# Molecular recognition of TusC by a helical minibinder

The target is the sulfurtransferase complex subunit TusC from Gammaproteobacteria: MTENANTAKPAKSRITFISRSAPYGNNRANLCLDMALASAVFEQDVNYVFLDDGVYQLLKGQDAAAIQSKTLGNALETLALYGIENVYADQQSLKKRGINRAELLPGMQLIDSDAVAKLIESADTVFNL

The starting design is a 63-residue minibinder: SKYFDIYIFPMVYFVAKKNPGESVEDIAEFVKEADEKEFLKQLKKNGFKSQEEFVEAVKEELQ

A model of the two together, with the target as the first chain:
């Protein structure tokens, strides 16, 4: 693989990750997280959005043993550790699933559907897992 | 996009290394789903004739 070989650092891209998978059943939630972490290591501008079933990753105490035994259970802390500050949860996804704010871990900003759409429209690249 | 031009190989490598139970083929497919036409175009610009050739190169780096 040949990269651009000059000494100038590449321009930053804005990348929106849509994490739409529950923390169980498959590895998509972990893959989405690790792709975002890679992007942050390469100094890209990351927006991380929990959507649809992905909002189940944000619950306090849900399947606490599995959360404690897996890195995914600390996704919000891991995102923060890597300097990813633009972390969001879709309000409509939470409402449809009967999840209120008291049930959520801290570390994300609640946004409406218009804001989600703008994050997608303004991104240079969107990953949807 | 410039992201695919510069970081696609290191990204797939990084994710595969952190997820040894996940196939490199599946990881590359997830990255391609972001923009299939641009993904394949950038692979060819960077000397890979196919997605399969790209995946094999990543696997070789993981060894």
């Amino acid at each position: 693989m040949t990269e651009n070989a000059n000494t100038a650092k590449p321009a930053k891209s804005r990348i929106t990750f849509i994490s739409r998978s529950a923390p169980y059943g498959n590895n998509r939630a972990n893959l989405c997280l690790d792709m975002a972490l890679a992007s942050a290591v390469f100094e890209q501008d990351v927006n991380y959005v929990f959507l649809d079933d992905g909002v189940y990753q944000l619950l306090k105490g849900q399947d606490a043993a599995a959360i404690q035994s897996k890195t995914l259970g600390n996704a919000l802390e891991t995102l923060a550790l890597y300097g990813i500050e633009n972390v969001y949860a879709d309000q409509q996804s939470l409402k449809k699933r009967g999840i209120n704010r008291a049930e959520l871990l801290p570390g994300m900003q609640l946004i409406d559907s218009d804001a989600v759409a703008k994050l997608i429209e303004s991104a240079d690249t969107v990953f949807n897992l | 996009s410039k992201y695919f031009d510069i970081y696609i190989f290191p990204m797939v490598y990084f994710v595969a290394k952190k997820n040894p139970g996940e196939s490199v083929e599946d990881i590359a497919e997830f990255v391609k789903e972001a923009d299939e036409k641009e993904f394949l175009k950038q692979l060819k610009k960077n000397g890979f004739k196919s997605q399969e050739e790209f995946v094999e190169a990543v696997k070789e780096e993981l060894q």

The site centres on a TusC helix carrying R28, L31, D34, M35, L37, A38, V41 and F42, with N27 in the preceding loop and F127, N128 and L129 at the end of the chain alongside. The starting design meets it with two helices and their adjoining loops. All structures and binding effects described here are model predictions, not experimental measurements. Each mutant is built on, and compared with, the current lead, the best design up to that point.

## 1. I27P

Binder I27 lies in the second helix and has no lasting contact with TusC. The I27P mutant is predicted to bind much worse and is set aside. The model cannot place it reliably on the target. Proline lacks a backbone amide hydrogen and probably distorts the helix that presents binder F30 and V31.

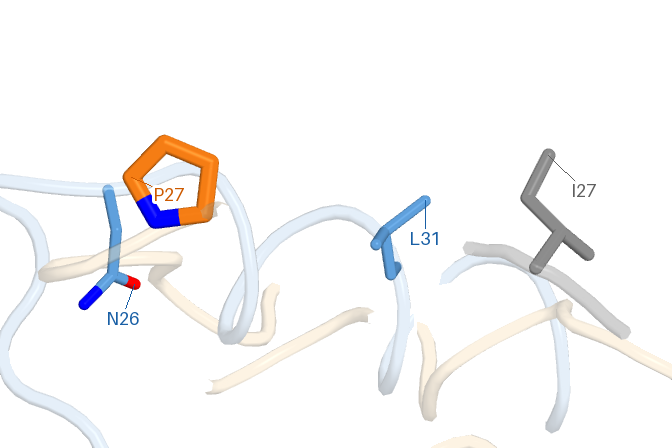
I27P near target N26 and L31, with the mutant laid onto the earlier design's pose; in the close-ups the old side chain is gray, the new one orange and target residues blue. In every panel, a dashed line is a polar contact in that particular model; the text counts only contacts that most of the models share.

## 2. F30W and F48I

Binder F30, in the second helix, rests against target R28 and L31, while F48 is a loop residue with no regular target contact. Against TusC, the double mutant performs worse than the current lead in the prediction, and neither mutation is kept. W30 retains L31 but loses R28, and I48 still makes no regular contact. The larger indole may fit poorly, but this pair cannot assign the loss to either mutation.

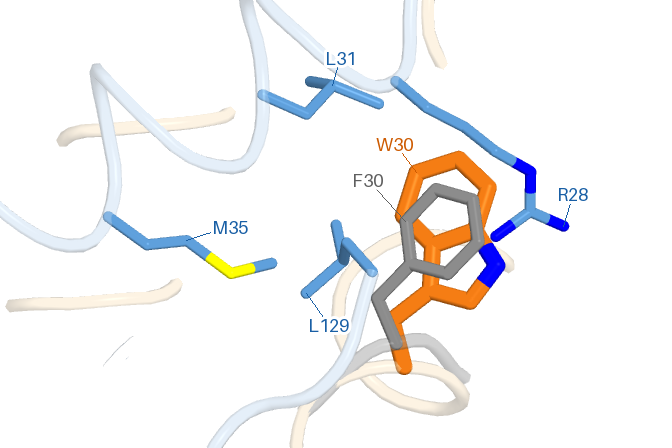
F30W with target R28, L31, M35 and L129.

## 3. Y3F and Y7L

Neither binder Y3, in the N-terminal loop, nor Y7, in the first helix, touches TusC consistently. Together the mutations strengthen predicted binding, and this mutant becomes the current lead.

F3 now meets target Q44, and L7 meets target F42. Binder F30 adds target C32, and binder E33 forms a salt bridge with target R28. Meanwhile binder K18 loses its salt bridge to target D34, and binder V31 leaves target F127. Less polar side chains may suit the surface around F42, though the two mutations cannot be separated here.

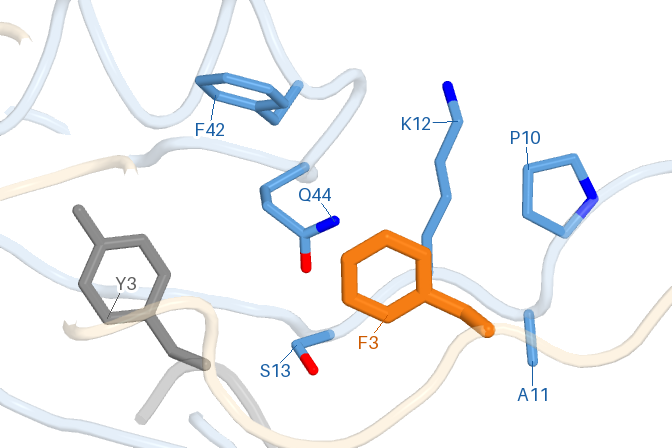
Y3F near target S13, F42 and Q44, with the old binder laid onto the new pose.

## 4. E22D

Binder E22, in the loop between the first two helices, only grazes target N27 and L31. The E22D mutant is predicted to bind worse and is dropped.

D22 hydrogen-bonds to N27, but binder N19 loses its own bond to that residue. Binder M11 trades target F127 for A38, and binder F3 reaches F127. Aspartate keeps the charge but is one methylene shorter, so the likely cost is reach toward L31.

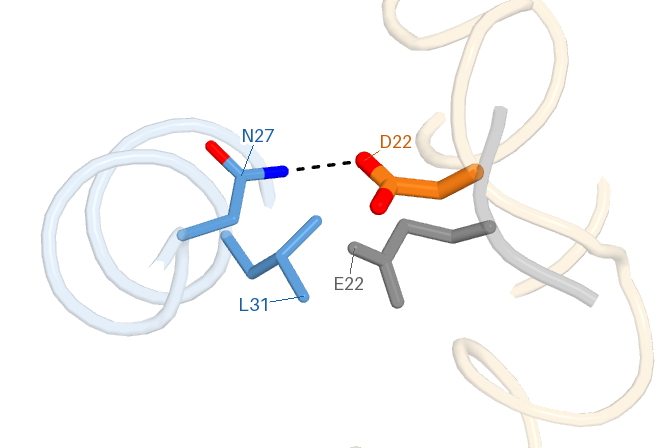
E22D with target N27 and L31.

## 5. A34S

Binder A34, in the loop after the second helix, lies against target F127. The A34S mutant outperforms the current lead in the model and replaces it.

S34 keeps the F127 contact and adds a hydrogen bond to the backbone of target N128. Binder F3 also gains F127, and binder L7 gains target Q44. Serine is probably small enough to fit where alanine did while offering a partner to an exposed backbone group.

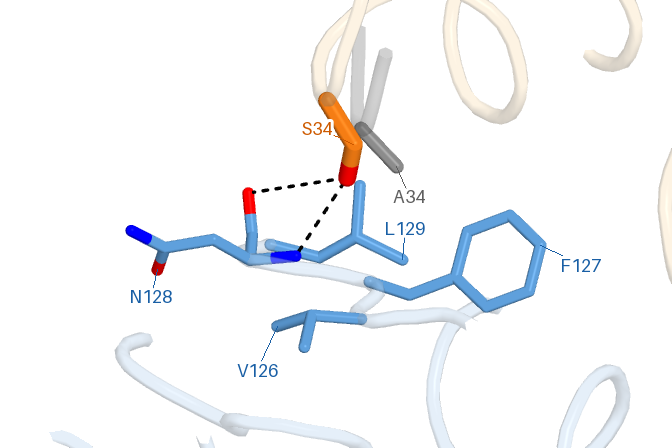
A34S with target V126, F127, N128 and L129.

## 6. F3Y

Binder F3 now touches target I15, S39, Q44 and F127. Restoring tyrosine leaves predicted binding about as it is, and the lead keeps F3.

Y3 holds none of these contacts steadily, and binder S1 loses a hydrogen bond to target T125. The N-terminal contacts therefore seem to contribute little. This hints that Y7L mattered more in the earlier pair, although the background now differs.

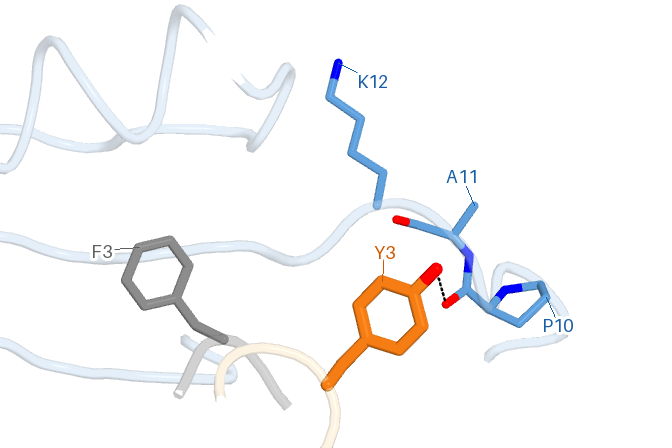
F3Y near target P10, A11 and K12, with the old binder laid onto the new pose.

## 7. V31L

Binder V31, in the second helix, contacts target M35. The V31L mutant is predicted to bind far worse and is not retained.

The new leucine keeps M35 and also reaches target F127, so the contacts alone do not explain the loss. One possibility is that its branched end fits awkwardly between the two, since touching more residues need not mean fitting them better.

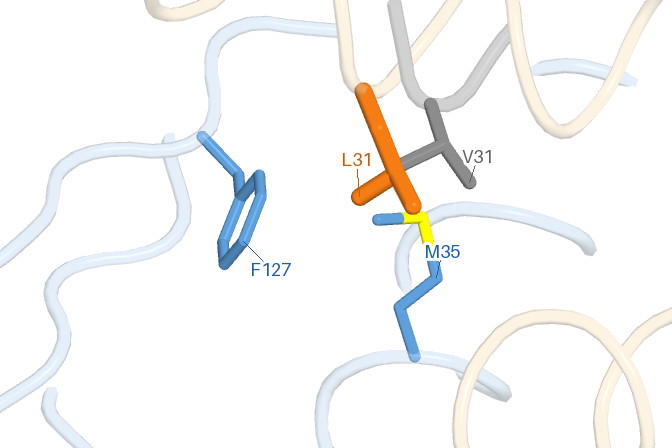
V31L with target M35 and F127.

## 8. V31M

The same valine, resting on target M35, is changed to methionine. Against TusC, this mutant is computed to perform on par with the current lead, which keeps V31.

Like leucine, methionine touches both M35 and target F127. Binder S34 also gains a hydrogen bond to the backbone of target V126 and a contact with L129. An unbranched, flexible chain may adapt where leucine cannot, suggesting that shape matters more than size here.

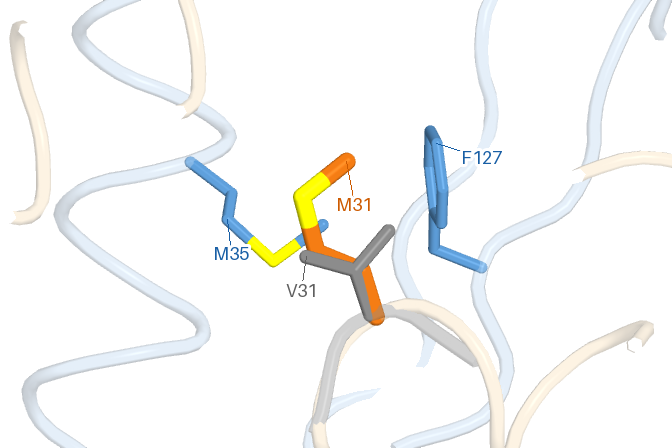
V31M with target M35 and F127.

## 9. K18E

Binder K18, near the end of the first helix, lies against target D34. Reversing its charge greatly weakens predicted binding, and the lysine stays.

E18 loses D34 and shows only a backbone hydrogen bond with target K70. Binder I6 gains target P10, while binder F3 loses target Q44. Repulsion between the new carboxylate and D34 is the likely cause, even though the lysine forms no steady salt bridge in this lead.

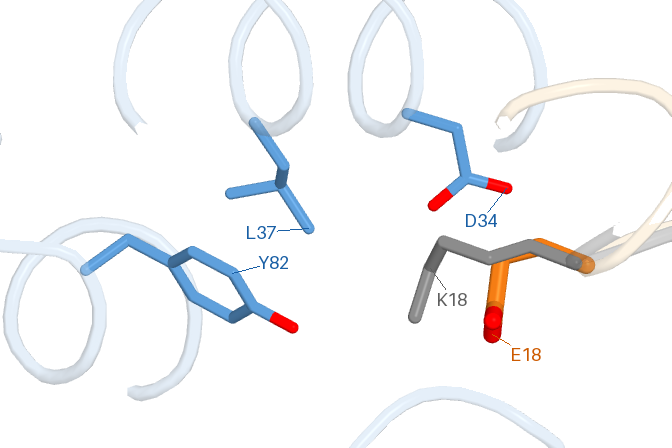
K18E with target D34, L37 and Y82.

## 10. F30W

In the current lead, binder F30 sits among target R28, L31, C32, M35 and L129. The single F30W mutant is predicted to bind much worse and is discarded.

W30 retains only L31. Binder E22 gains contact with target N27, but binder N19 loses its hydrogen bond there, binder V31 leaves M35, and binder F4 leaves target F127. The hollow appears to accept a phenyl ring but not an indole, which could also account for the earlier double mutant.

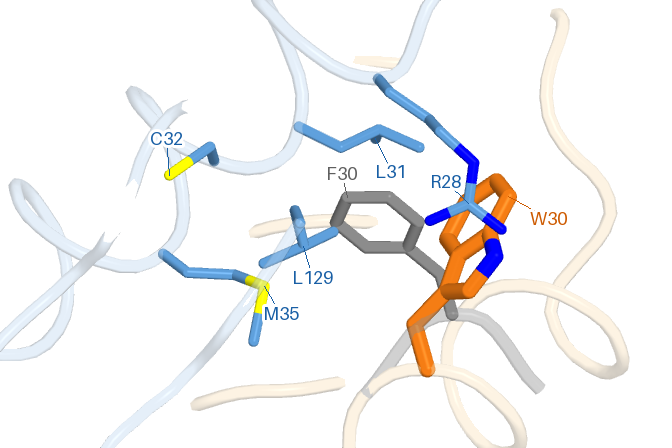
F30W with target R28, L31, C32, M35 and L129.

## 11. E22D

With S34 in place, binder E22 hydrogen-bonds to target N27 and leans on L31. In this background, the E22D mutant performs worse than the current lead in the prediction and is again dropped.

D22 keeps the hydrogen bond but loses L31. Because the charge and the polar contact both survive, the missing nonpolar contact is the most plausible cost.

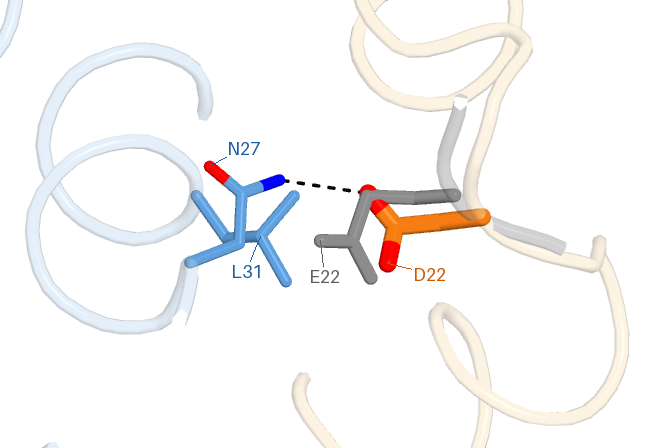
E22D with target N27 and L31.

## 12. F14T

Binder F14, in the first helix, covers target L37, A38 and V41. F14T sharply weakens predicted binding and is not carried forward.

The model finds no dependable arrangement for this complex. A small, partly polar threonine probably leaves the hydrophobic patch uncovered, and its β-branching is also less favourable in a helix.

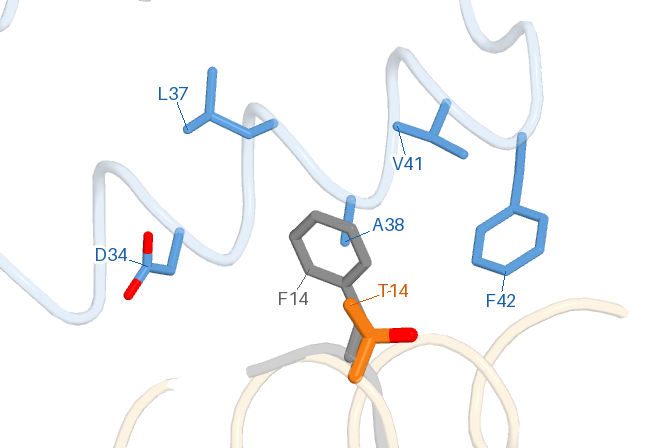
F14T with target D34, L37, A38, V41 and F42.

## 13. F4Q

Binder F4, in the N-terminal loop, touches target F127. The F4Q mutant is predicted to bind about as well, and the lead is unchanged.

Q4 merely brushes target S13 and T125. Binder S1 loses its hydrogen bond to T125, binder F3 loses target I15, and binder L7 loses target Q44. As with F3Y, contacts around the N-terminus disappear at little cost, suggesting that this segment is peripheral.

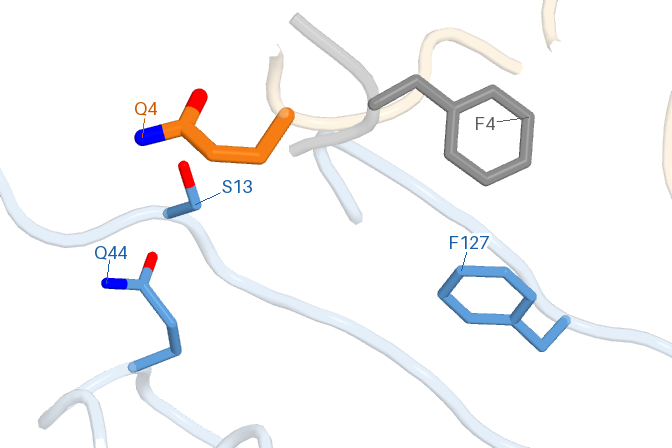
F4Q with target S13, Q44 and F127.

## 14. P10F

Binder P10, within the first helix, contacts target F42. Against TusC, the P10F mutant is computed to perform far better than the current lead and takes its place.

F10 spans target A38, V41 and F42, extending the hydrophobic face one turn from binder F14. The small side chain of A38 probably leaves room for the ring, and removing proline may also steady the helix. The gain comes despite binder S1 losing target T125 and binder F3 losing target I15 and Q44.

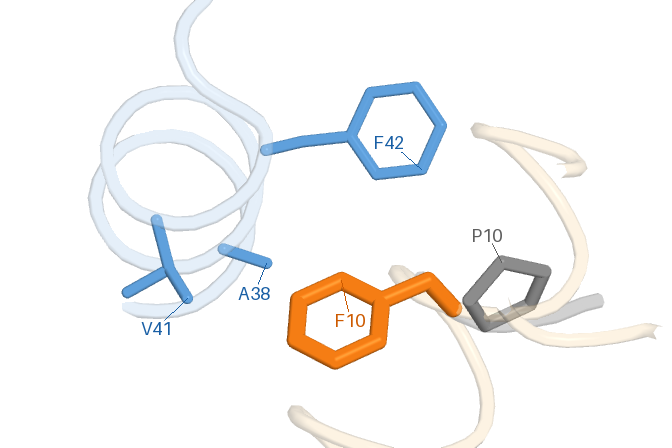
P10F with target A38, V41 and F42.

## 15. L7M

Binder L7, a turn before F10, rests against target F42. L7M greatly weakens binding in the model, so leucine is retained.

M7 keeps F42 and adds target I15, and nothing in these contacts accounts for the drop. Compact leucine may simply match this surface better than either the longer methionine or the original tyrosine.

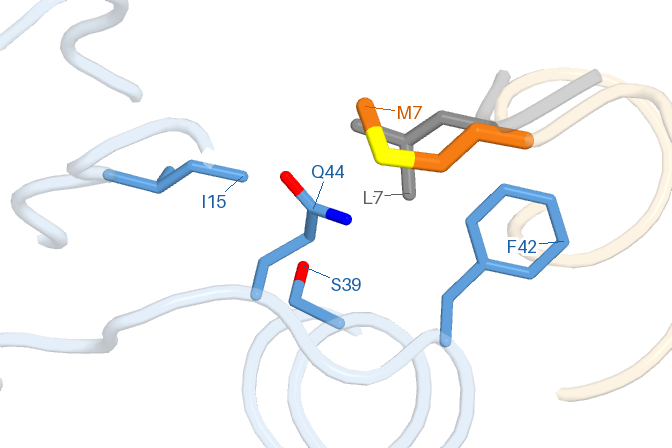
L7M with target I15, S39, F42 and Q44.

## 16. E22M

Binder E22 still hydrogen-bonds to target N27 and touches L31. The E22M mutant is predicted to bind about as well, and glutamate remains in the lead.

M22 keeps L31 without the hydrogen bond. Binder N19 loses its L31 contact, and binder F30 loses target C32. This complements E22D, which keeps the bond, lacks L31 and fares worse. Enough length to reach L31 appears more important than charge.

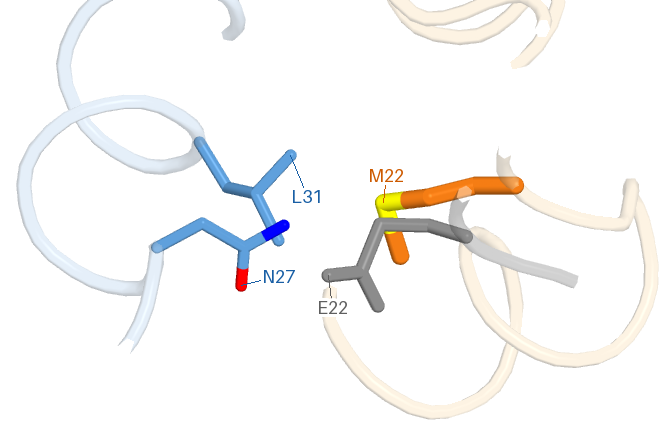
E22M with target N27 and L31.

## 17. K18R

Binder K18 remains in contact with target D34. The K18R mutant performs on par with the current lead in the prediction and is not adopted.

R18 keeps that contact and adds a salt bridge to D34 and a backbone hydrogen bond with target K70. Exposed polar interactions compete with water, which may explain the lack of gain. Either basic residue seems to suit this acidic neighbour.

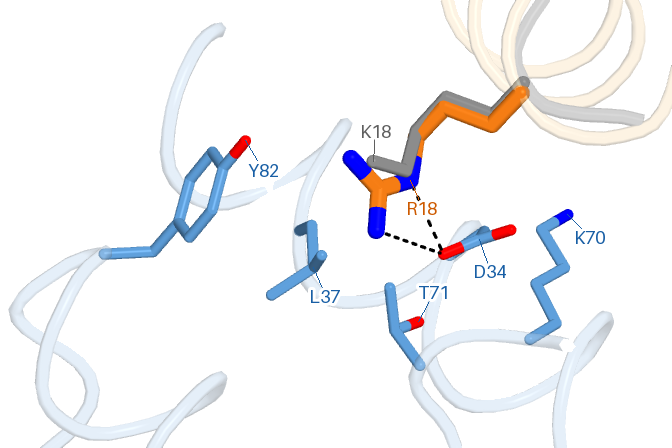
K18R with target D34, L37, K70, T71 and Y82.

## 18. F14I

Binder F14 now lies over target L37 and A38. F14I strongly weakens predicted binding, and phenylalanine is kept.

I14 holds only A38. Binder F3 gains target F42 and binder K18 regains its salt bridge to target D34, without making up the loss. Isoleucine and threonine are both shorter and β-branched, so hydrophobicity alone seems insufficient. The position probably needs a broad side chain that reaches L37.

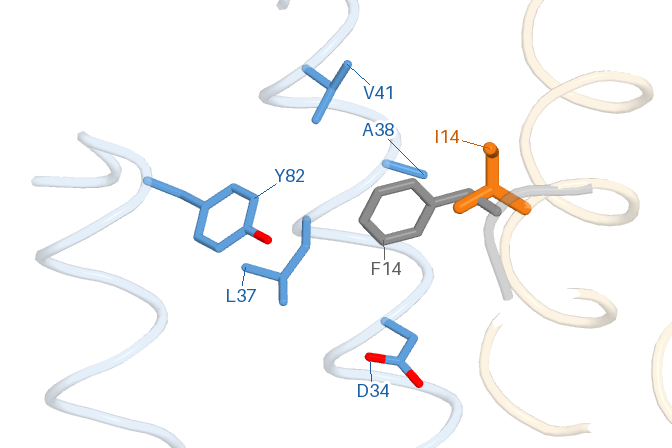
F14I with target D34, L37, A38, V41 and Y82.

## The final design

The best design is the lead established by P10F, carrying Y3F, Y7L, P10F and A34S. It is predicted to bind far better than the starting design, and its interface is modelled with confidence.

Its sequence is: SKFFDILIFFMVYFVAKKNPGESVEDIAEFVKESDEKEFLKQLKKNGFKSQEEFVEAVKEELQ

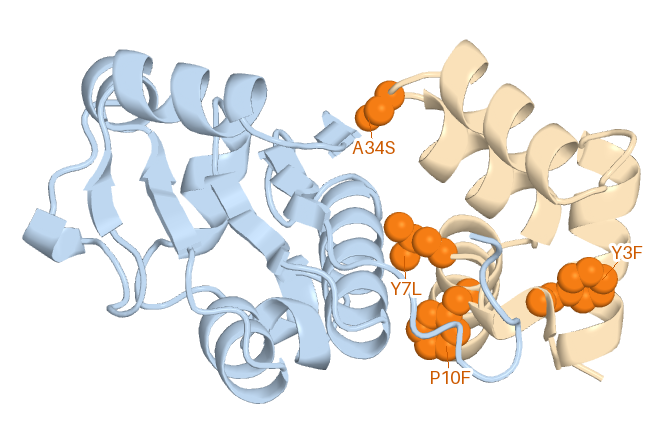
The whole final complex, with TusC in pale blue, the binder in pale orange and side chains that differ from the start as orange spheres.

## What TusC wants from a binder

The predictions favor a continuous hydrophobic face on the binder's first helix. Leucine at position 7 meets target F42, and phenylalanines at 10 and 14 cover target L37, A38, V41 and F42. Binder M11 and V15, which were not varied, continue this face over target M35. From the second helix, phenylalanine at 30 fits among target R28, L31, C32, M35 and L129, with valine or methionine at 31 beside it.

Around this core, the model favors serine at binder position 34 for the backbone of target N128, lysine or arginine at 18 beside target D34, and a side chain at 22 long enough to reach target L31. Binder N19 hydrogen-bonds to target N27, N30 and D34, and binder E33 pairs with target R28, though neither was tested by mutation. Binder positions 3 and 4 tolerate the more polar residues tried.

The predictions disfavor proline at binder positions 10 and 27, short β-branched residues at 14, an acid at 18 and aspartate at 22. They also disfavor methionine at 7, tryptophan at 30 and leucine at 31, all substitutions that preserve hydrophobic character. On this surface, the fit of a side chain appears to matter more than how many neighbours it touches.